# Substitutions in a nanobody directed at a gamma-butyrobetaine hydroxylase-like domain

The target is a gamma-butyrobetaine hydroxylase-like N-terminal domain-containing protein from Chloroflexota.

Target sequence: MAEPKYEPRSINVQEEGMYVLWQDGKQFLLAHKILRGNCNCASCVDEMTHVRHVGVEDVADNIKIEDILEIGNYAVGILFSDLHDTGIFPFKHIRTLCEGEGQEVA

Starting nanobody, numbered sequentially: QVQLVESGGGLVQPGGSLRLSCAASGFTVRDNRMTWVRQAPGKGPEWIAVIGRFVVGPRTDSTKGRFTISRDNAKNTLYLQMTSLKPEDTALYYCAKELGKKLEIEYRGPGTQVTVSS

The two are predicted to dock like this:
Amino acid sequence: MAEPKYEPRSINVQEEGMYVLWQDGKQFLLAHKILRGNCNCASCVDEMTHVRHVGVEDVADNIKIEDILEIGNYAVGILFSDLHDTGIFPFKHIRTLCEGEGQEVA
Amino acid sequence: QVQLVESGGGLVQPGGSLRLSCAASGFTVRDNRMTWVRQAPGKGPEWIAVIGRFVVGPRTDSTKGRFTISRDNAKNTLYLQMTSLKPEDTALYYCAKELGKKLEIEYRGPGTQVTVSS
């Protein structure tokens, strides 16, 4: 059963980052670099050890989201300007990033 | 029988505004990934903006926030609001229903011509 705080109402990619409005009414801005540095695909995080190979500090400051694909009702796939396209971001993961690394928007 | 029909194009002066419409039938625009694409003479297609169930946003820097994609689910219609139009915006504009893959068009309309000229 999906909780409103984990269900997006809209995801809007802008020059400064990704805005996410959630069904619980909260809205956050996530910087492009924050999203790229928190990708959990096998190239970024070892599947067996869970050691992160690519973090925020490894990402270029000018990284941008190039495209977003909706995956079912639970995630988005994101293409970044460094041609990284293997990242699947579940909505729960995005909400966690919003609360920890994002900027809440009034 | 999927159909997309664009309207709202025409001749406009630099700095002007236009709203393009795309009436859809045979599917619901709310449930699908929809995009606006433009093609100027002698150039390849340029994907302008996308709207999905959750996602909305530009797909090109060339319009720099001057164009806004939206939809009216009750009318099953997609829109492109264009402002601060420039001569380089002159093109055939068409809407498209994309497959789940980036840049893969399943259905498209015949397009509406936008000409920006002084």

All structures and changes in binding reported here are predicted rather than measured.

## 1. G52P+V55T

G52P+V55T is a large predicted loss for binding against the starting design, the first incumbent. In the binder's CDR2, Gly52 grazes target Glu70, while Val55 rests against target Ile68 and Glu70 and hydrogen-bonds to the latter through its backbone. The variant cannot be placed reliably. Proline may distort the loop, but its effect cannot be separated from threonine's.

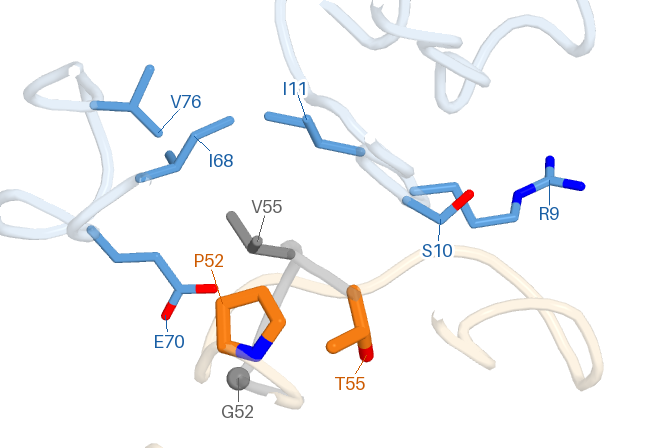
G52P+V55T laid onto the incumbent's pose near target Ile68 and Glu70, with old side chains gray, new ones orange and target residues blue. Here and below, any dashes link polar atoms that lie close in one sampled model; the text goes by what most predictions agree on, which may be fewer bonds.

## 2. F54N+V56Y

If F54N+V56Y is made, binding is predicted to be far poorer. Binder Phe54 lies against target Pro8, Ile11, Glu70 and Phe91, and binder Val56 pairs its backbone with target Ile11 and Val13 while touching Asn12. No dependable complex emerges. Asparagine may be too polar for the largely hydrophobic patch, or tyrosine too bulky beside the strand.

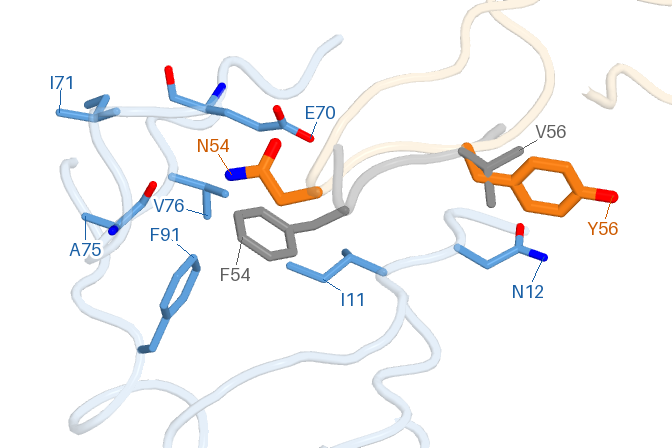
F54N+V56Y laid onto the incumbent's pose, with target Ile11, Asn12 and Phe91.

## 3. F54G

The binder carrying F54G is predicted to underperform the incumbent by a wide margin. Glycine could in principle keep the backbone hydrogen bonds to target Ile11 and Glu70, yet no convincing binding mode remains. The ring therefore appears important, whether for covering target Pro8, Ile11 and Phe91 or for holding the loop in shape.

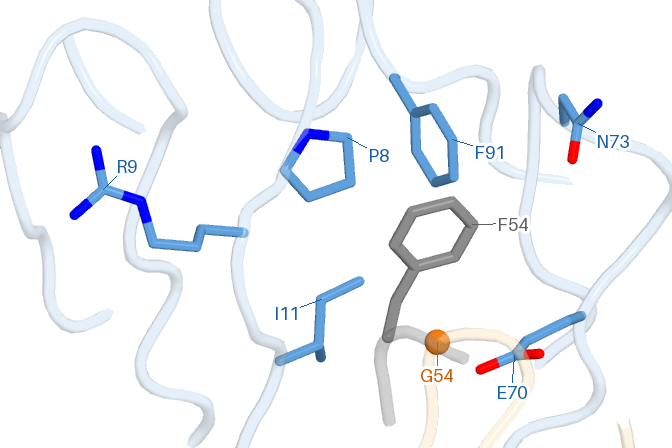
F54G laid onto the incumbent's pose, with target Pro8, Ile11 and Phe91.

## 4. F54I+V55P

Under F54I+V55P, interaction with the target is expected to be strongly disfavoured. Isoleucine is hydrophobic but lacks the broad face of binder Phe54, and proline removes the backbone NH with which binder Val55 can bond to target Glu70. Either could explain why the variant finds no settled position.

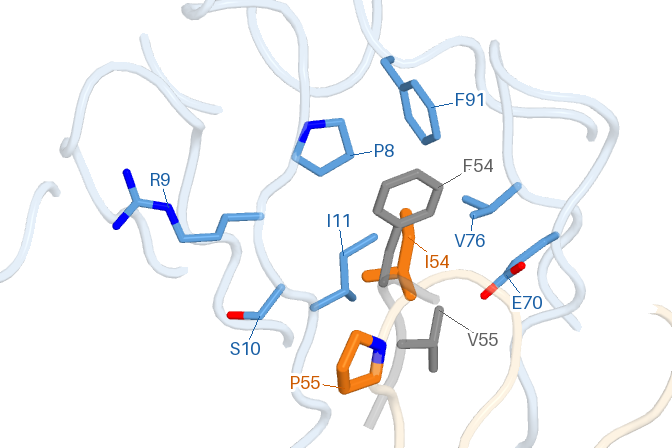
F54I+V55P with target Pro8, Ile11, Glu70 and Phe91.

## 5. R53D

As far as predicted binding goes, R53D is severely detrimental. Binder Arg53, in CDR2, hydrogen-bonds to target Asn73 and the Gly72 backbone, while its own backbone engages target Glu70. The variant's placement is uncertain, but aspartate is probably too short for the same bonds and would bring a negative charge close to that glutamate.

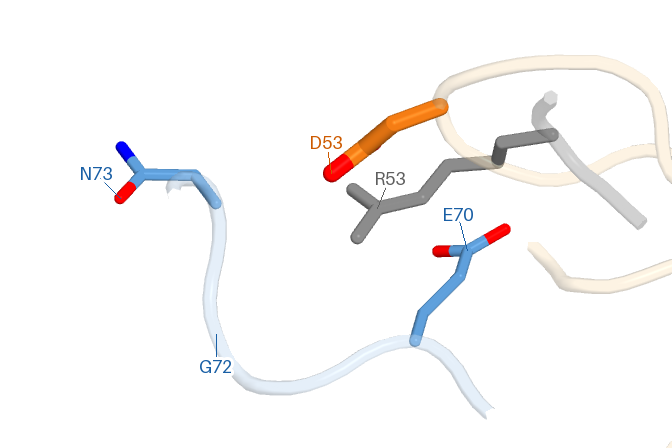
R53D with target Glu70, Gly72 and Asn73.

## 6. R53W+V55Q

R53W+V55Q leaves the nanobody a much weaker predicted binder. Tryptophan replaces the flexible cation that reaches target Gly72 and Asn73, and glutamine puts a longer, polar chain where valine meets target Ile68. Without a trustworthy complex, the new contacts are unknown, and neither substitution can be singled out.

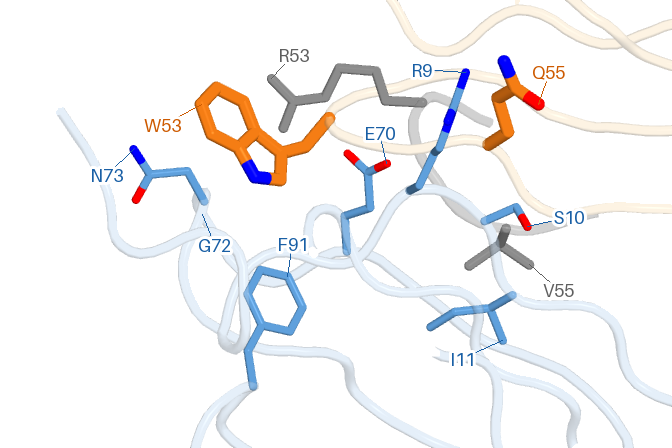
R53W+V55Q with target Ile11, Glu70, Gly72 and Asn73.

## 7. G52Y+F54R

G52Y+F54R is a large loss for computed binding, and no reliable pose results. Tyrosine may crowd the space beside target Glu70. Arginine would bring a charge to the nonpolar patch that binder Phe54 covers, and step 3 shows that losing the ring can be costly by itself.

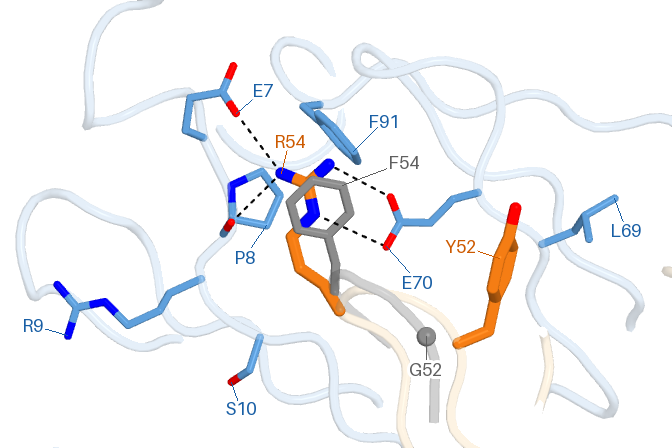
G52Y+F54R with target Pro8, Leu69, Glu70 and Phe91.

## 8. V56T

If V56T is made, binding is predicted to be better, and this variant becomes the incumbent. Binder Thr56 keeps the backbone pairing with target Ile11 and Val13 and hydrogen-bonds to target Asn12, which valine only touched. Binder Pro58 also gains contact with target Val13. Threonine resembles valine in shape, so the gain plausibly comes from offering a hydroxyl to a polar neighbour.

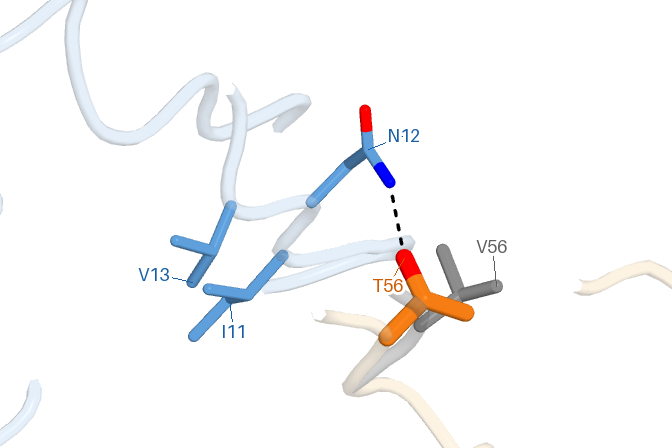
V56T with target Ile11, Asn12 and Val13.

## 9. G52R+K102D

Carrying G52R+K102D, the binder is predicted to fall far short of the new incumbent. Both original residues make only marginal contact, Gly52 with target Glu70 and Lys102, in CDR3, with target Asp67 and Leu79. Those contacts do not explain the loss, and the variant has no clear pose. Crowding by arginine or repulsion between the new aspartate and target Asp67 is possible.

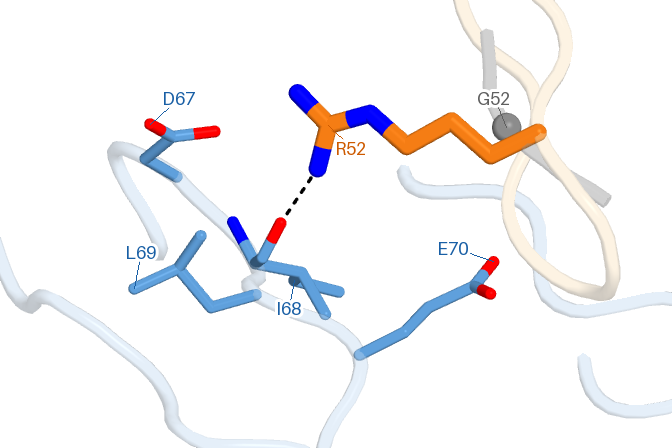
G52R with target Asp67, Ile68, Leu69 and Glu70.

## 10. R53K

Under R53K, interaction with the target is expected to be disfavoured. In the incumbent, binder Arg53 also forms a salt bridge with target Glu70. Lysine keeps the backbone bond to Glu70 and the bond to target Asn73, but loses the bridge and the bond to target Gly72. Binder Phe54 also loses contact with target Val76. Positive charge alone seems insufficient without arginine's reach and branched donor group.

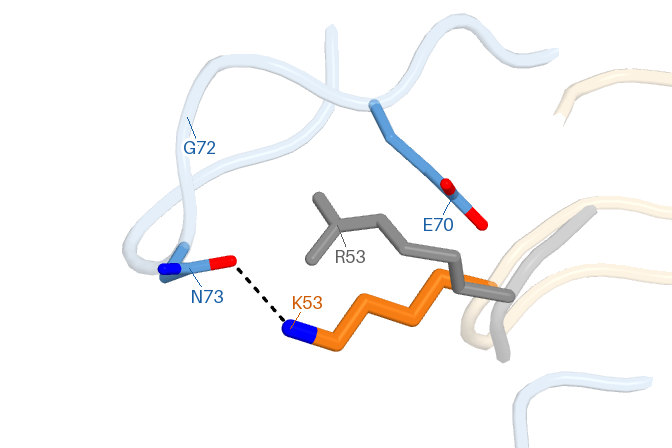
R53K with target Glu70, Gly72 and Asn73.

## 11. V55N

For modelled binding, V55N is highly detrimental. Binder Val55 now sits among target Ile11, Ile68 and Glu70, and the asparagine variant cannot be positioned with confidence. Its amide may fit this space poorly, or be buried there without suitable hydrogen-bond partners.

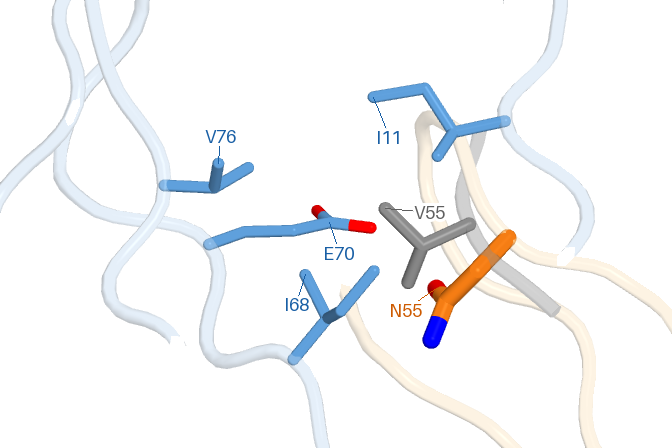
V55N with target Ile11, Ile68, Glu70 and Val76.

## 12. R33I+T56S

R33I+T56S is predicted to leave the nanobody a far weaker binder. Arg33, in its CDR1, forms a salt bridge with target Asp67 and hydrogen-bonds to the backbone of target Ile68. An isoleucine side chain can do neither, whereas serine retains a hydroxyl for target Asn12. R33I is thus the likelier cause, although no credible pose is available to check this.

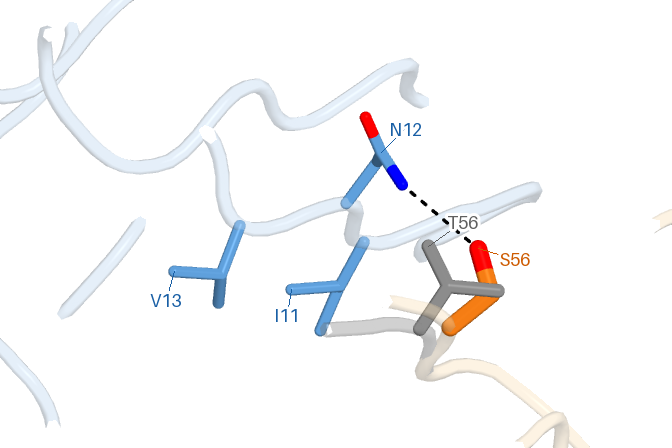
T56S with target Ile11, Asn12 and Val13.

## 13. V55N+T56I

V55N+T56I is a heavy predicted loss for binding, with no well-defined complex. V55N is already damaging alone, so the contribution of T56I is unknown, although isoleucine lacks the hydroxyl that bonds to target Asn12.

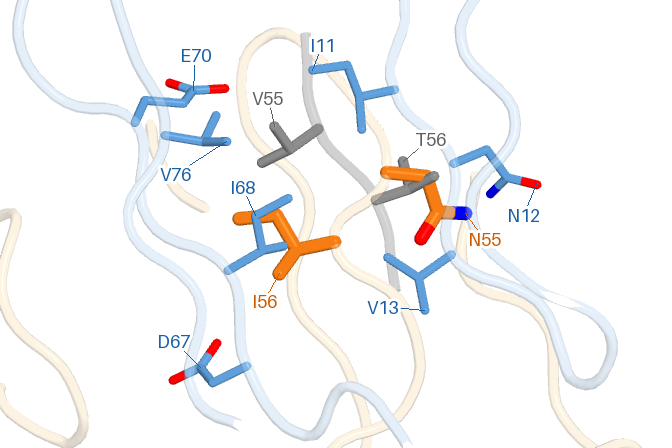
V55N+T56I laid onto the incumbent's pose, with target Ile11, Asn12, Ile68 and Glu70.

## 14. R53H

If R53H is made, binding is expected to be poorer. Binder His53 retains only the backbone bond to target Glu70, giving up the salt bridge and the bonds to target Gly72 and Asn73. Histidine is shorter than arginine and mostly neutral, which again suggests that this position benefits from both reach and charge.

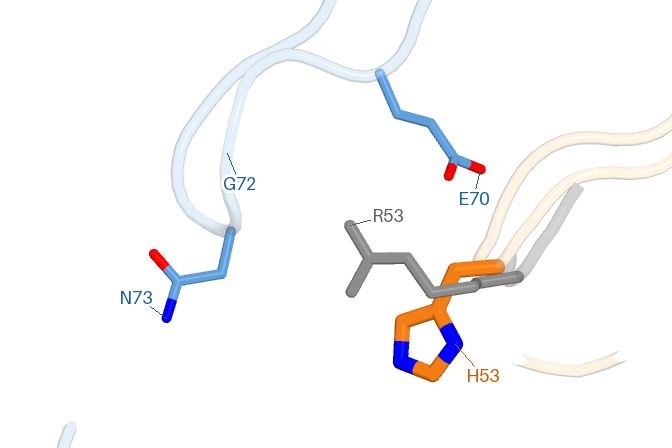
R53H with target Glu70, Gly72 and Asn73.

## 15. V55S+K101M

The binder carrying V55S+K101M is predicted to outperform the incumbent, and both substitutions are carried forward. Binder Ser55 preserves valine's contacts with target Ile11, Ile68 and Glu70 and adds a hydrogen bond to Glu70. Asparagine's difficulty here therefore looks like one of size or geometry more than polarity. In CDR3, Lys101 has no steady partner, whereas Met101 lies against the hydrophobic target Leu69. Either substitution, or both, may supply the gain.

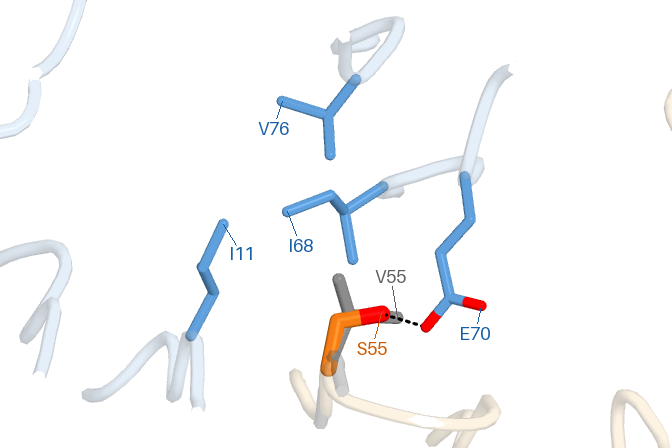
V55S with target Ile11, Ile68, Glu70 and Val76.

## 16. T56S+L103R

Under T56S+L103R, interaction with the target is predicted to be favoured, and the pair is kept. Binder Ser56 makes the same bonds as threonine to target Ile11, Asn12 and Val13, and CDR3 position 103 has no persistent target contact before or after. The contacts therefore do not explain the gain. Serine's acceptance here does add to the suspicion that R33I causes the loss in step 12.

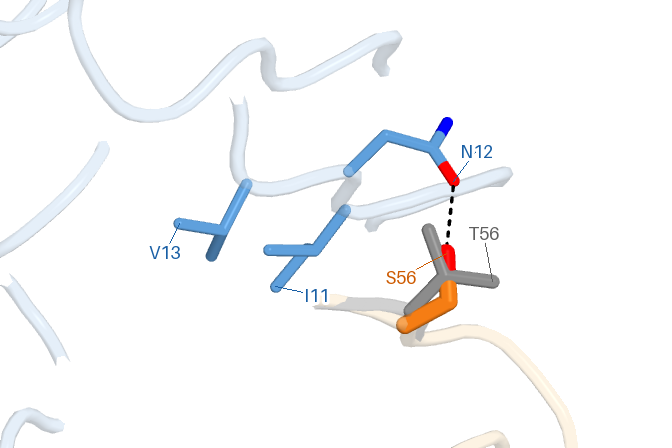
T56S with target Ile11, Asn12 and Val13.

## The final design and the target's preferences

The best design overall is that of step 16, which differs from the start by V55S+V56S+K101M+L103R. It is predicted to bind far better than the start, with a confidently modelled interface.

Final sequence: QVQLVESGGGLVQPGGSLRLSCAASGFTVRDNRMTWVRQAPGKGPEWIAVIGRFSSGPRTDSTKGRFTISRDNAKNTLYLQMTSLKPEDTALYYCAKELGMKREIEYRGPGTQVTVSS

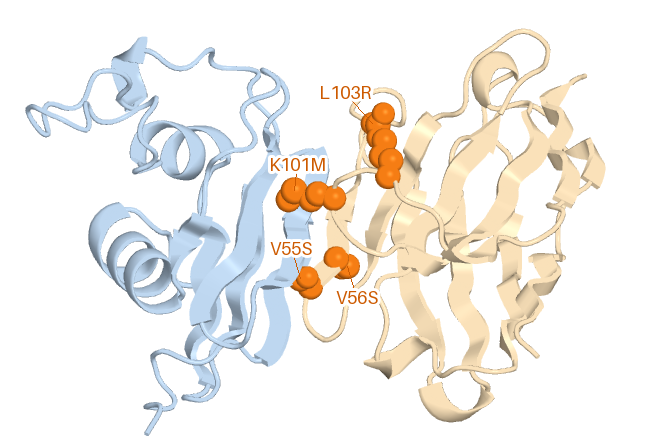
The final complex, with the target pale blue, the binder pale orange and side chains that differ from the start as orange spheres.

The predictions favour an interface carried by binder positions 53 to 56, whose backbone bonds to the target strands bearing Ile11 and Glu70. Position 53 prefers arginine, which keeps its salt bridge to target Glu70 in the final model, though not its bonds to Gly72 and Asn73. Position 54 prefers phenylalanine against target Pro8, Ile11, Val76 and Phe91. Small hydroxyl side chains suit the next two positions, with serine at 55 bonding to target Glu70 and serine or threonine at 56 to target Asn12.

Around this core, the favoured design pairs binder Arg33 and Arg59 with target Asp67, and binder Asp61 with target Lys64, although Asp61 also lies near the like charge of target Glu15. Binder Met101 provides a flexible nonpolar chain against target Asp67, Ile68, Leu69, Gly77 and Ile78.

The predictions argue against removing the binder's Phe54 ring, replacing its Arg53 (especially with aspartate) or placing asparagine at 55. They also suggest keeping binder Gly52 and Arg33 and avoiding bulky residues at 56, although that evidence comes only from paired substitutions.